A leucine projects from a helix of our target, a phosphohydrolase from Bdellovibrio, offering a nonpolar side chain among charged neighbours. We approach it with a 64-residue minibinder.

Target sequence: MMIENLLPFVKEIDRLKTIDRQTPIHVGGRVENTAEHSWHLAMTVLVFEKMSPVKLDINKAVKMALLHDIVEIDAGDVIIYGDQSSKKAKEALARERIFGLLPAEIGEDFKALWNEFEEGQCAEAKFVSAIDRFLPLYSNYLNGGYSWKNHNVKAGTVINKCEPPIASGLPELWTVAKKMIDESIASGNLQV

Starting binder: NIEEIIKYLEYFQEGLDPPDEDELKVLVKDLKEQGYTEKQVSSILKDFGVDEEEIEELLEEIYN

The predicted pose of the binder on its target:
């Protein structure tokens, strides 16, 4: 295998830096991009590792965090509160194209990790998914409900979208998240 | 014509009317025209519940 055969993929993933999310960064007056999100998620996975209710393969979890949104190069970012109807089709097409830029022995391994994350059954996928749902909630808690207000999101919707993945992957994190939701309701930043 | 491919896959996913053999042939030809390999098309079709024997027949006809 020649290094030159890896370069098309290395070039392509640079495009994640151009995919804007709906969550502002805490300082700096702009929104987060998908590359930044993936980095922030991977770092938070490392920070929270010892809080996991079960032993994790942390290398696997970090890889899942870095790979999980790679399909957004083609599919774009679809917010959790928006329309999800074409997501599966767009992601399958993107998965095959993007990982297909790699030689098969590497591309198939990355594709298997991405698929395993999407299936959501292993401990690592559940842990990463919990943190992935928590980070935007925490951002809204810190910034006065920016995305919640922009999308007219109600507390019931936040709970319904966040509790299953967070409580499943990291139960102590749900306790913290629920307190943030309750405080956001009390402050008027999240409507009932 | 990636948008049409997305629409076909969405209809199949929703389970309202599974695509017939002719619709699947058009889908596979469209994927091939977009540059997807035989293996990639197989992976996509498996995700959407097309049985393996039918996939093999479609791929043999269109990629050979």
């Amino acid at each position: 295998m020649m290094i030159e055969n890896l370069l098309p993929f290395v070039k392509e993933i640079d495009r994640l830096k151009t995919i804007d999310r709906q969550t502002p960064i805490h300082v700096g007056g702009r929104v987060e991009n998908t590359a930044e999100h993936s980095w922030h998620l991977a770092m938070t996975v490392l920070v929270f590792e010892k809080m996991s209710p079960v032993k994790l393969d942390i290398n696997k979890a970090v890889k899942m965090a870095l790979l999980h949104d790679i399909v957004e190069i083609d599919a774009g970012d679809v917010i959790i509160y928006g329309d999800q109807s074409s997501k599966k089709a767009k992601e399958a097409l993107a998965r095959e194209r993007i990982f297909g830029l790699l030689p098969a022995e590497i591309g198939e391994d990355f594709k298997a990790l991405w698929n395993e994350f999407e299936e959501g059954q292993c401990a690592e996928a559940k842990f990463v998914s919990a943190i992935d749902r928590f980070l935007p909630l925490y951002s809204n808690y810190l910034n006065g409900g920016y995305s919640w207000k922009n999308h007219n999101v109600k507390a019931g919707t936040v709970i319904n979208k966040c509790e299953p993945p967070i409580a499943s992957g990291l139960p102590e994190l749900w306790t913290v998240a629920k307190k943030m939701i309750d405080e956001s309701i009390a402050s008027g930043n999240l409507q009932v | 014509n990636i948008e049409e491919i997305i629409k076909y896959l969405e209809y199949f996913q929703e389970g309202l009317d599974p695509p017939d053999e002719d619709e699947l042939k058009v889908l596979v030809k469209d994927l091939k025209e977009q540059g997807y390999t035989e293996k990639q098309v197989s992976s996509i079709l498996k995700d959407f519940g097309v049985d393996e024997e039918e996939i093999e027949e479609l791929l043999e006809e269109i990629y050979n």

The structures and binding effects that follow are all computed, not measured.

That leucine is L93. It and all other residues numbered 85 or higher belong to the target; lower numbers here belong to the binder. The binder's first helix lays I2, I5, I6 and L9 against L93, while Y36, in a loop, hydrogen-bonds to its backbone. The third helix faces target K88, R95 and E96. Each round alters the incumbent, the best design so far.

## Round 1

In terms of predicted binding, I5→V/L31→R makes the binder far inferior to the incumbent, leaving no reliable pose. I5 rests against L93, and L31, in the second helix, grazes it. Shortening one and charging the other may spoil this nonpolar cluster.

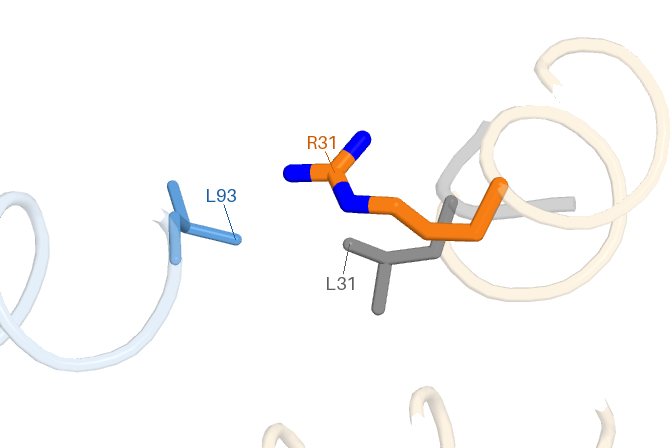
L31→R overlaid on the earlier pose near L93, with the old side chain gray, the new one orange and the target blue. Only one of the repeated predictions is pictured each time, with dashes for its possible hydrogen bonds; a bond that most other predictions lack is treated as absent in the text.

## Round 2

The Y36→M/Q40→N variant seems, in the model, to bind far less strongly than the incumbent, and its placement is uncertain. Methionine lacks the hydroxyl Y36 can offer the L93 backbone. Asparagine may be too short to reach the E96 backbone, which Q40 hydrogen-bonds to from the third helix.

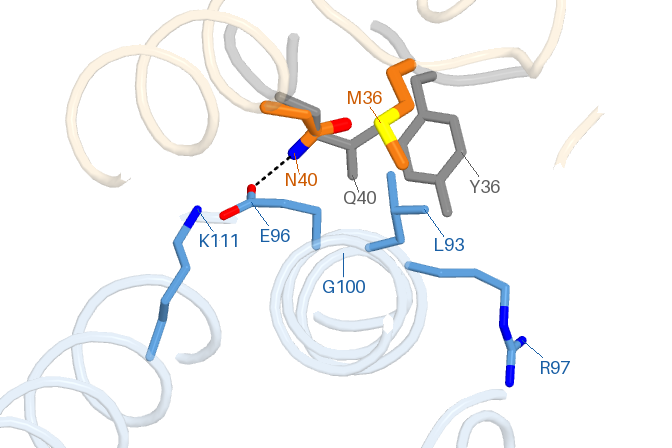
Y36→M/Q40→N with target L93, E96, R97, G100 and K111.

## Round 3

The I2→M/Q13→E variant is predicted to engage the target about as strongly as the incumbent, which stays. Methionine keeps the L93 contact. Glutamate lies against K88, as Q13 does in the first helix, but forms no salt bridge.

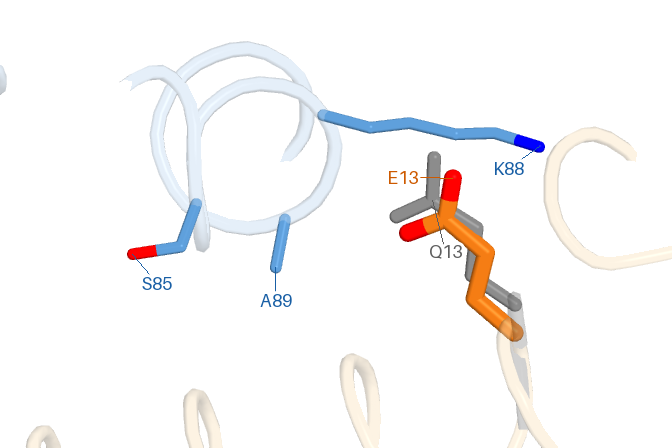
Q13→E with target S85, K88 and A89.

## Round 4

Computationally, the binder carrying Y36→E/I44→L compares very unfavorably with the incumbent and finds no dependable pose. Glutamate replaces an aromatic ring with a negative charge beside E96, which may repel it. Leucine also reshapes the third helix where I44 meets E96.

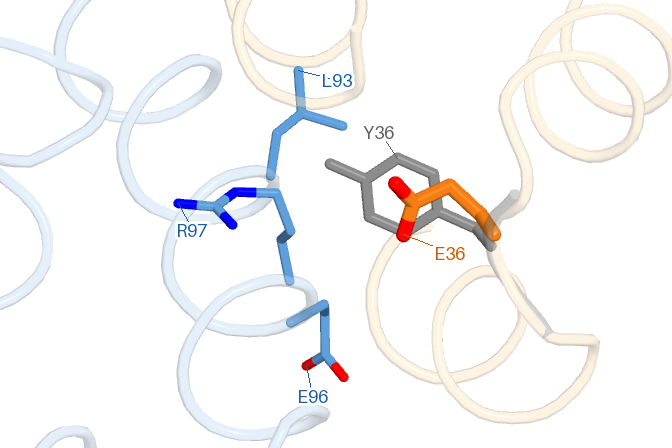
Y36→E overlaid on the earlier pose, with target L93, E96 and R97.

## Round 5

The predicted binding call for E10→V/E38→A is a gain, and both changes carry forward. In the first helix, valine gives up E10's hydrogen bond to S86 but still touches that serine. Position 38, in the third helix, has no steady contact before or after, and K39 loses its salt bridge to E108. Shedding negative charge near target glutamates may help, though neither change is isolated.

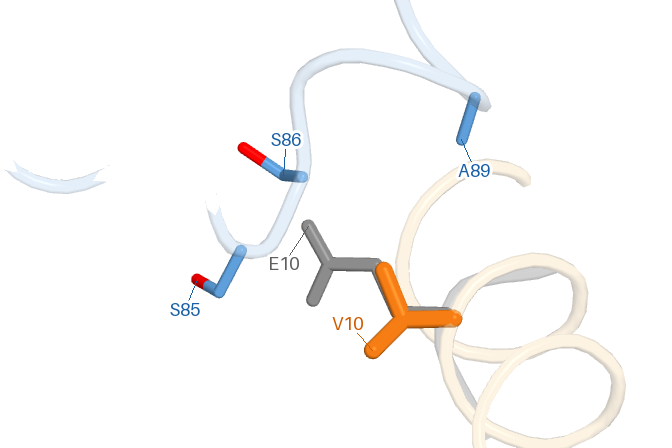
E10→V with target S85, S86 and A89.

## Round 6

Next to the incumbent, V10→T/Q13→Y/Y36→A is expected to bind far worse, with no trustworthy pose. Alanine strips away the ring lying against L93, E96 and R97. Tyrosine adds bulk where Q13 touches K88 and now hydrogen-bonds to the S85 backbone, while threonine adds polarity by S86. Any could contribute.

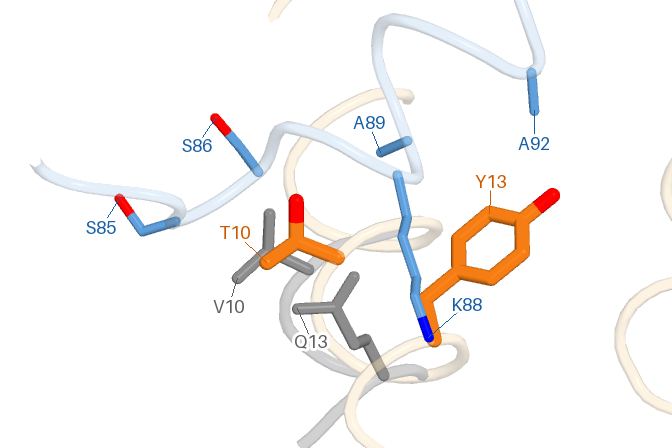
Q13→Y/V10→T with target S85, S86, K88, A89 and A92.

## Round 7

For modelled binding, L9→F/Q40→D/D47→N leaves the binder far inferior to the incumbent and without a clear pose. Phenylalanine may crowd L9's place against A89 and L93, and aspartate brings negative charge toward E96. In the third helix, asparagine removes the charge behind D47's salt bridge to R95.

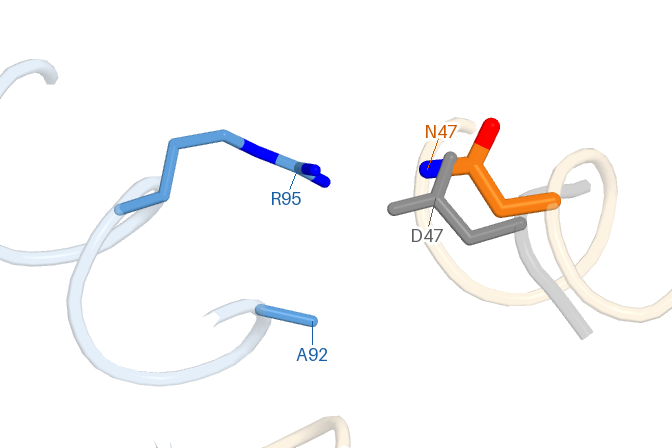
D47→N overlaid on the earlier pose, with target A92 and R95.

## Round 8

It seems from the prediction that E14→Q/T37→N binds more strongly than the incumbent, which it replaces. Neither position 14, in the first helix, nor 37, in the loop, touches the target steadily before or after. Contacts do not explain this gain.

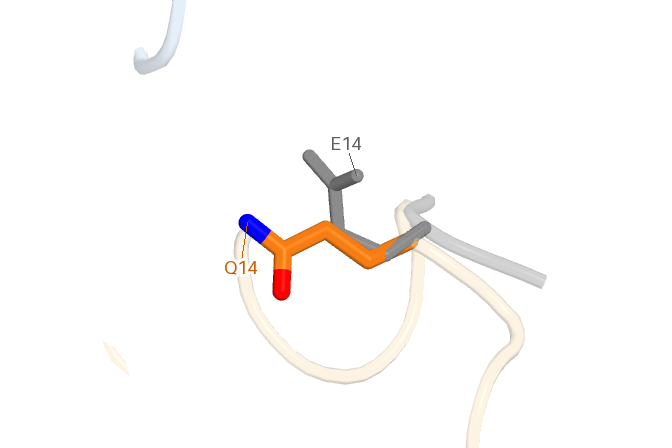
E14→Q, with no target residue close enough to draw.

## Round 9

The I2→L/I44→H variant engages the target far less strongly than the incumbent in the calculation, which cannot place it reliably. Leucine preserves the nonpolar character facing L93. Histidine, a polar ring replacing the isoleucine against E96, is the likelier culprit, though it is not tested alone.

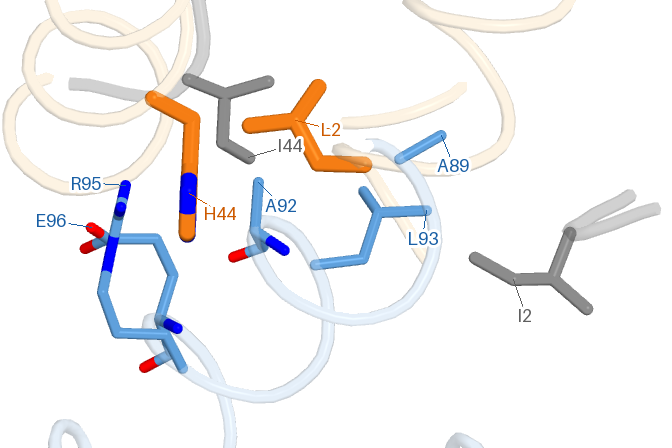
I44→H/I2→L overlaid on the earlier pose, with target A89, A92, L93, R95 and E96.

## Round 10

Computationally, the binder carrying I2→M/K29→R binds comparably to the incumbent, and neither change is kept. Methionine again takes over the L93 contact. Position 29, in the second helix, stays positive and makes no lasting contact.

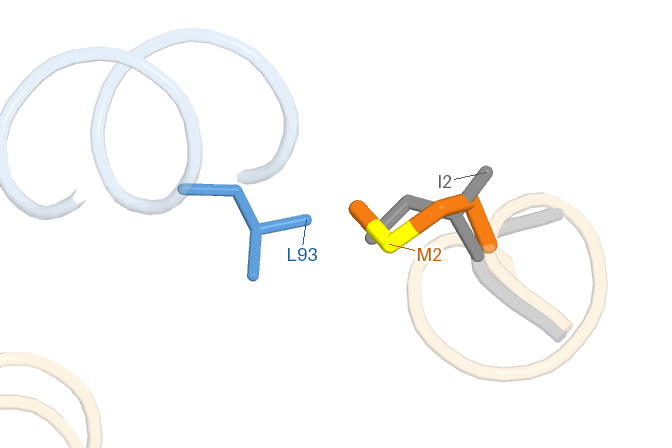
I2→M with target L93.

## Round 11

For I2→V/S43→Q, the computed binding call is a loss. The shorter valine only brushes L93. In the third helix, glutamine leans on E96 but forfeits the hydrogen bonds S43 makes to R95 and E96, suggesting that a small hydroxyl fits better. K39 regains its salt bridge to E108, without rescuing the variant.

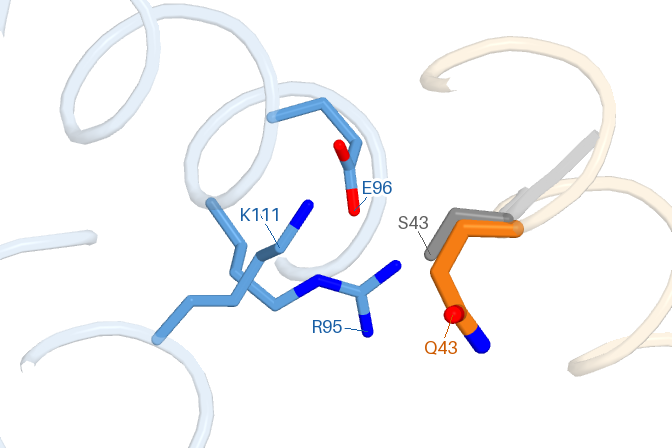
S43→Q with target R95, E96 and K111.

## Round 12

Beside the incumbent, D51→S/E57→K is predicted to bind about equally well and is not adopted. Neither loop position 51 nor position 57, in the fourth helix, holds a target contact. The K39 salt bridge reappears with no evident benefit. Notice that removing negative charge does not automatically help.

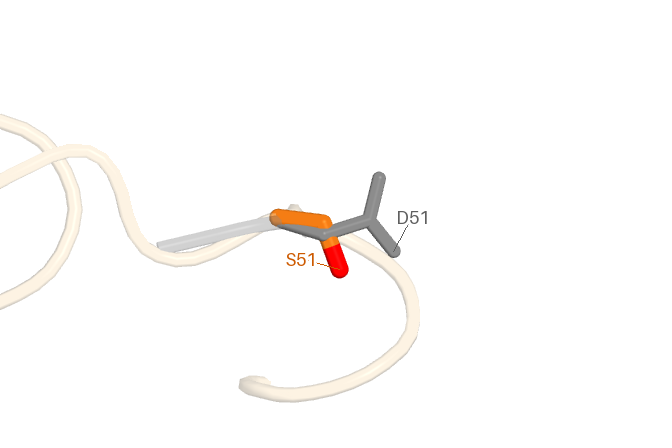
D51→S, with no target residue near enough to show.

## Round 13

In terms of expected binding, Q40→Y/F48→L makes the binder far inferior to the incumbent, and no convincing pose emerges. Tyrosine may be too bulky to reproduce Q40's hydrogen bond to the E96 backbone. Leucine offers less surface than F48, which covers K88 and A89 from the third helix.

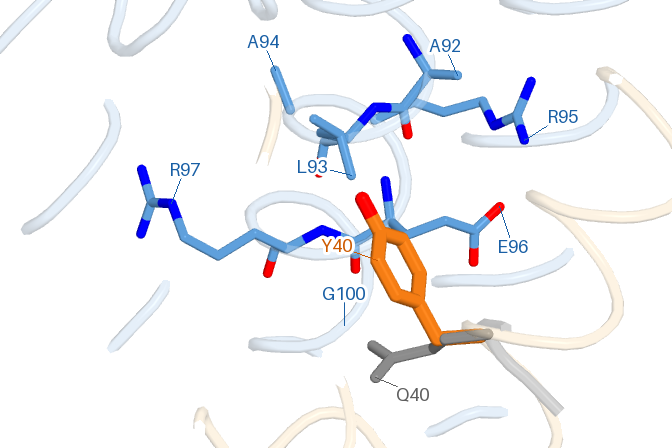
Q40→Y overlaid on the earlier pose, with target residues A92 through R97 and G100.

## Round 14

The I5→V/Q13→L/Q40→M variant appears, computationally, to bind far less strongly than the incumbent. Here we do have a pose to read. V5 still meets L93 and V10 picks up S85, but L13 hardly reaches K88. M40 touches E96 without hydrogen-bonding to its backbone. That missing bond is a plausible cause, consistent with the other replacements of Q40.

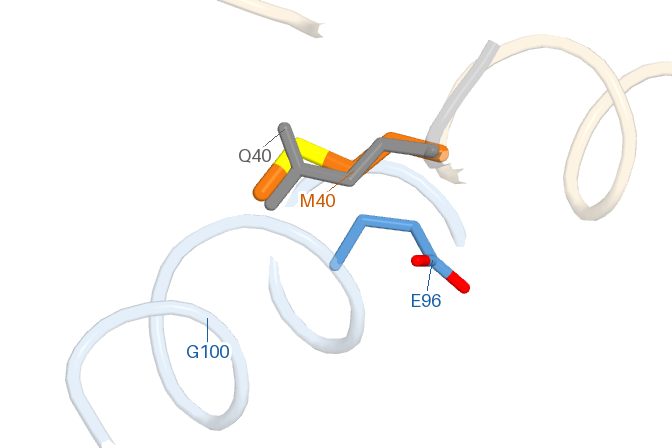
Q40→M with target E96 and G100.

## Round 15

The I2→M/Y8→R/F12→I variant is modelled to engage the target more strongly than the incumbent, and takes its place. M2 keeps the L93 contact, while I6 loses it. Positions 8 and 12, also in the first helix, have no steady contact before or after. Since I2→M appears earlier in neutral variants, they may matter indirectly, but the contacts do not show how.

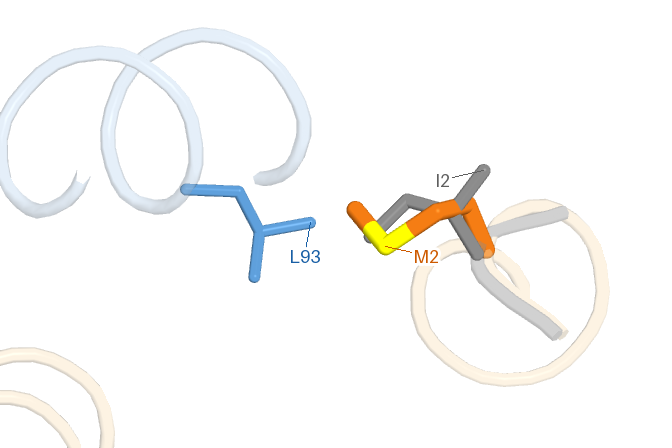
I2→M beside target L93.

## Round 16

Computationally, the binder carrying Y36→W/I44→M/F48→H binds very unfavorably compared with the incumbent, with no credible pose. Tryptophan is aromatic, but larger than Y36 and without its hydroxyl. Methionine trades a branched side chain for a flexible one against E96, and histidine makes the cover over K88 and A89 smaller and more polar.

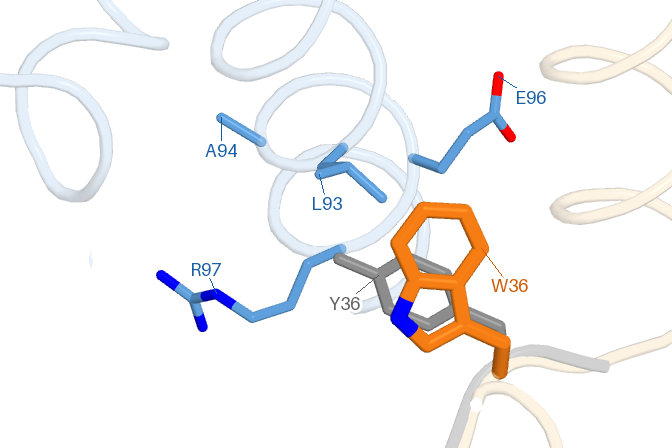
Y36→W overlaid on the earlier pose, with target L93, A94, E96 and R97.

## Round 17

The predicted call for I6→E/V10→D/D47→Y is a large loss. E6 still touches K90, and D10 still touches S86, but neither new charge forms a salt bridge. Y47 lies against K88 and A92, giving up the salt bridge to R95 and the backbone hydrogen bond to K88. F48 also reaches A92, yet the added packing apparently cannot compensate.

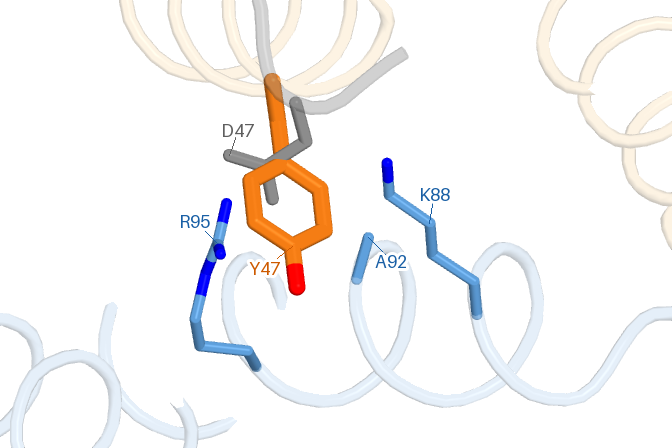
D47→Y with target K88, A92 and R95.

## What the target asks of a binder

The best design comes from round 15 and carries I2→M/Y8→R/E10→V/F12→I/E14→Q/T37→N/E38→A. Its interface is confidently modelled, and its predicted binding is far better than that of the start.

Final binder: NMEEIIKRLVYIQQGLDPPDEDELKVLVKDLKEQGYNAKQVSSILKDFGVDEEEIEELLEEIYN

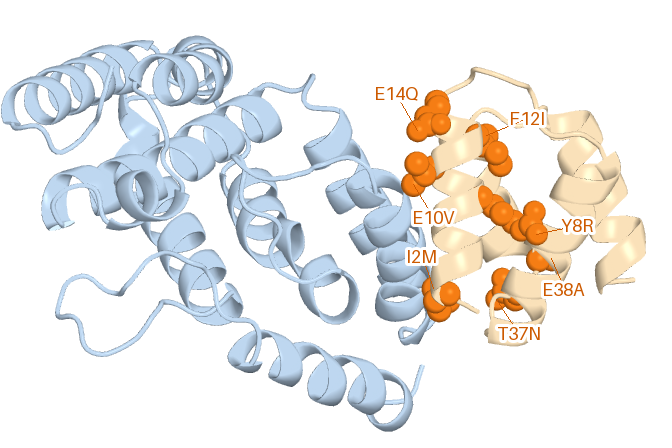
The final complex, with the target pale blue, the binder pale orange and side chains that differ from the start as orange spheres.

The predictions favor a nonpolar first-helix face: methionine or isoleucine at 2, with I5 and L9, around L93, plus I6 against K90 and V10 against S86. Position 13, beside K88, accepts glutamine or glutamate.

They also favor keeping Y36 and Q40 for hydrogen bonds to the target backbone, a small S43 for R95 and E96, and a negative D47 for R95. I44 against E96 and F48 over K88 and A89 supply packing. The K39 salt bridge to E108 is present in the final model, but comes and goes without tracking the outcome.

Avoid shortening the side chains around L93, or replacing Y36, Q40, S43, I44, D47 or F48, even conservatively. Every variant that does so is predicted to bind worse, although the changes always come in groups, so individual blame remains an inference. The predicted gains come with this core intact and mostly involve positions outside the contact surface.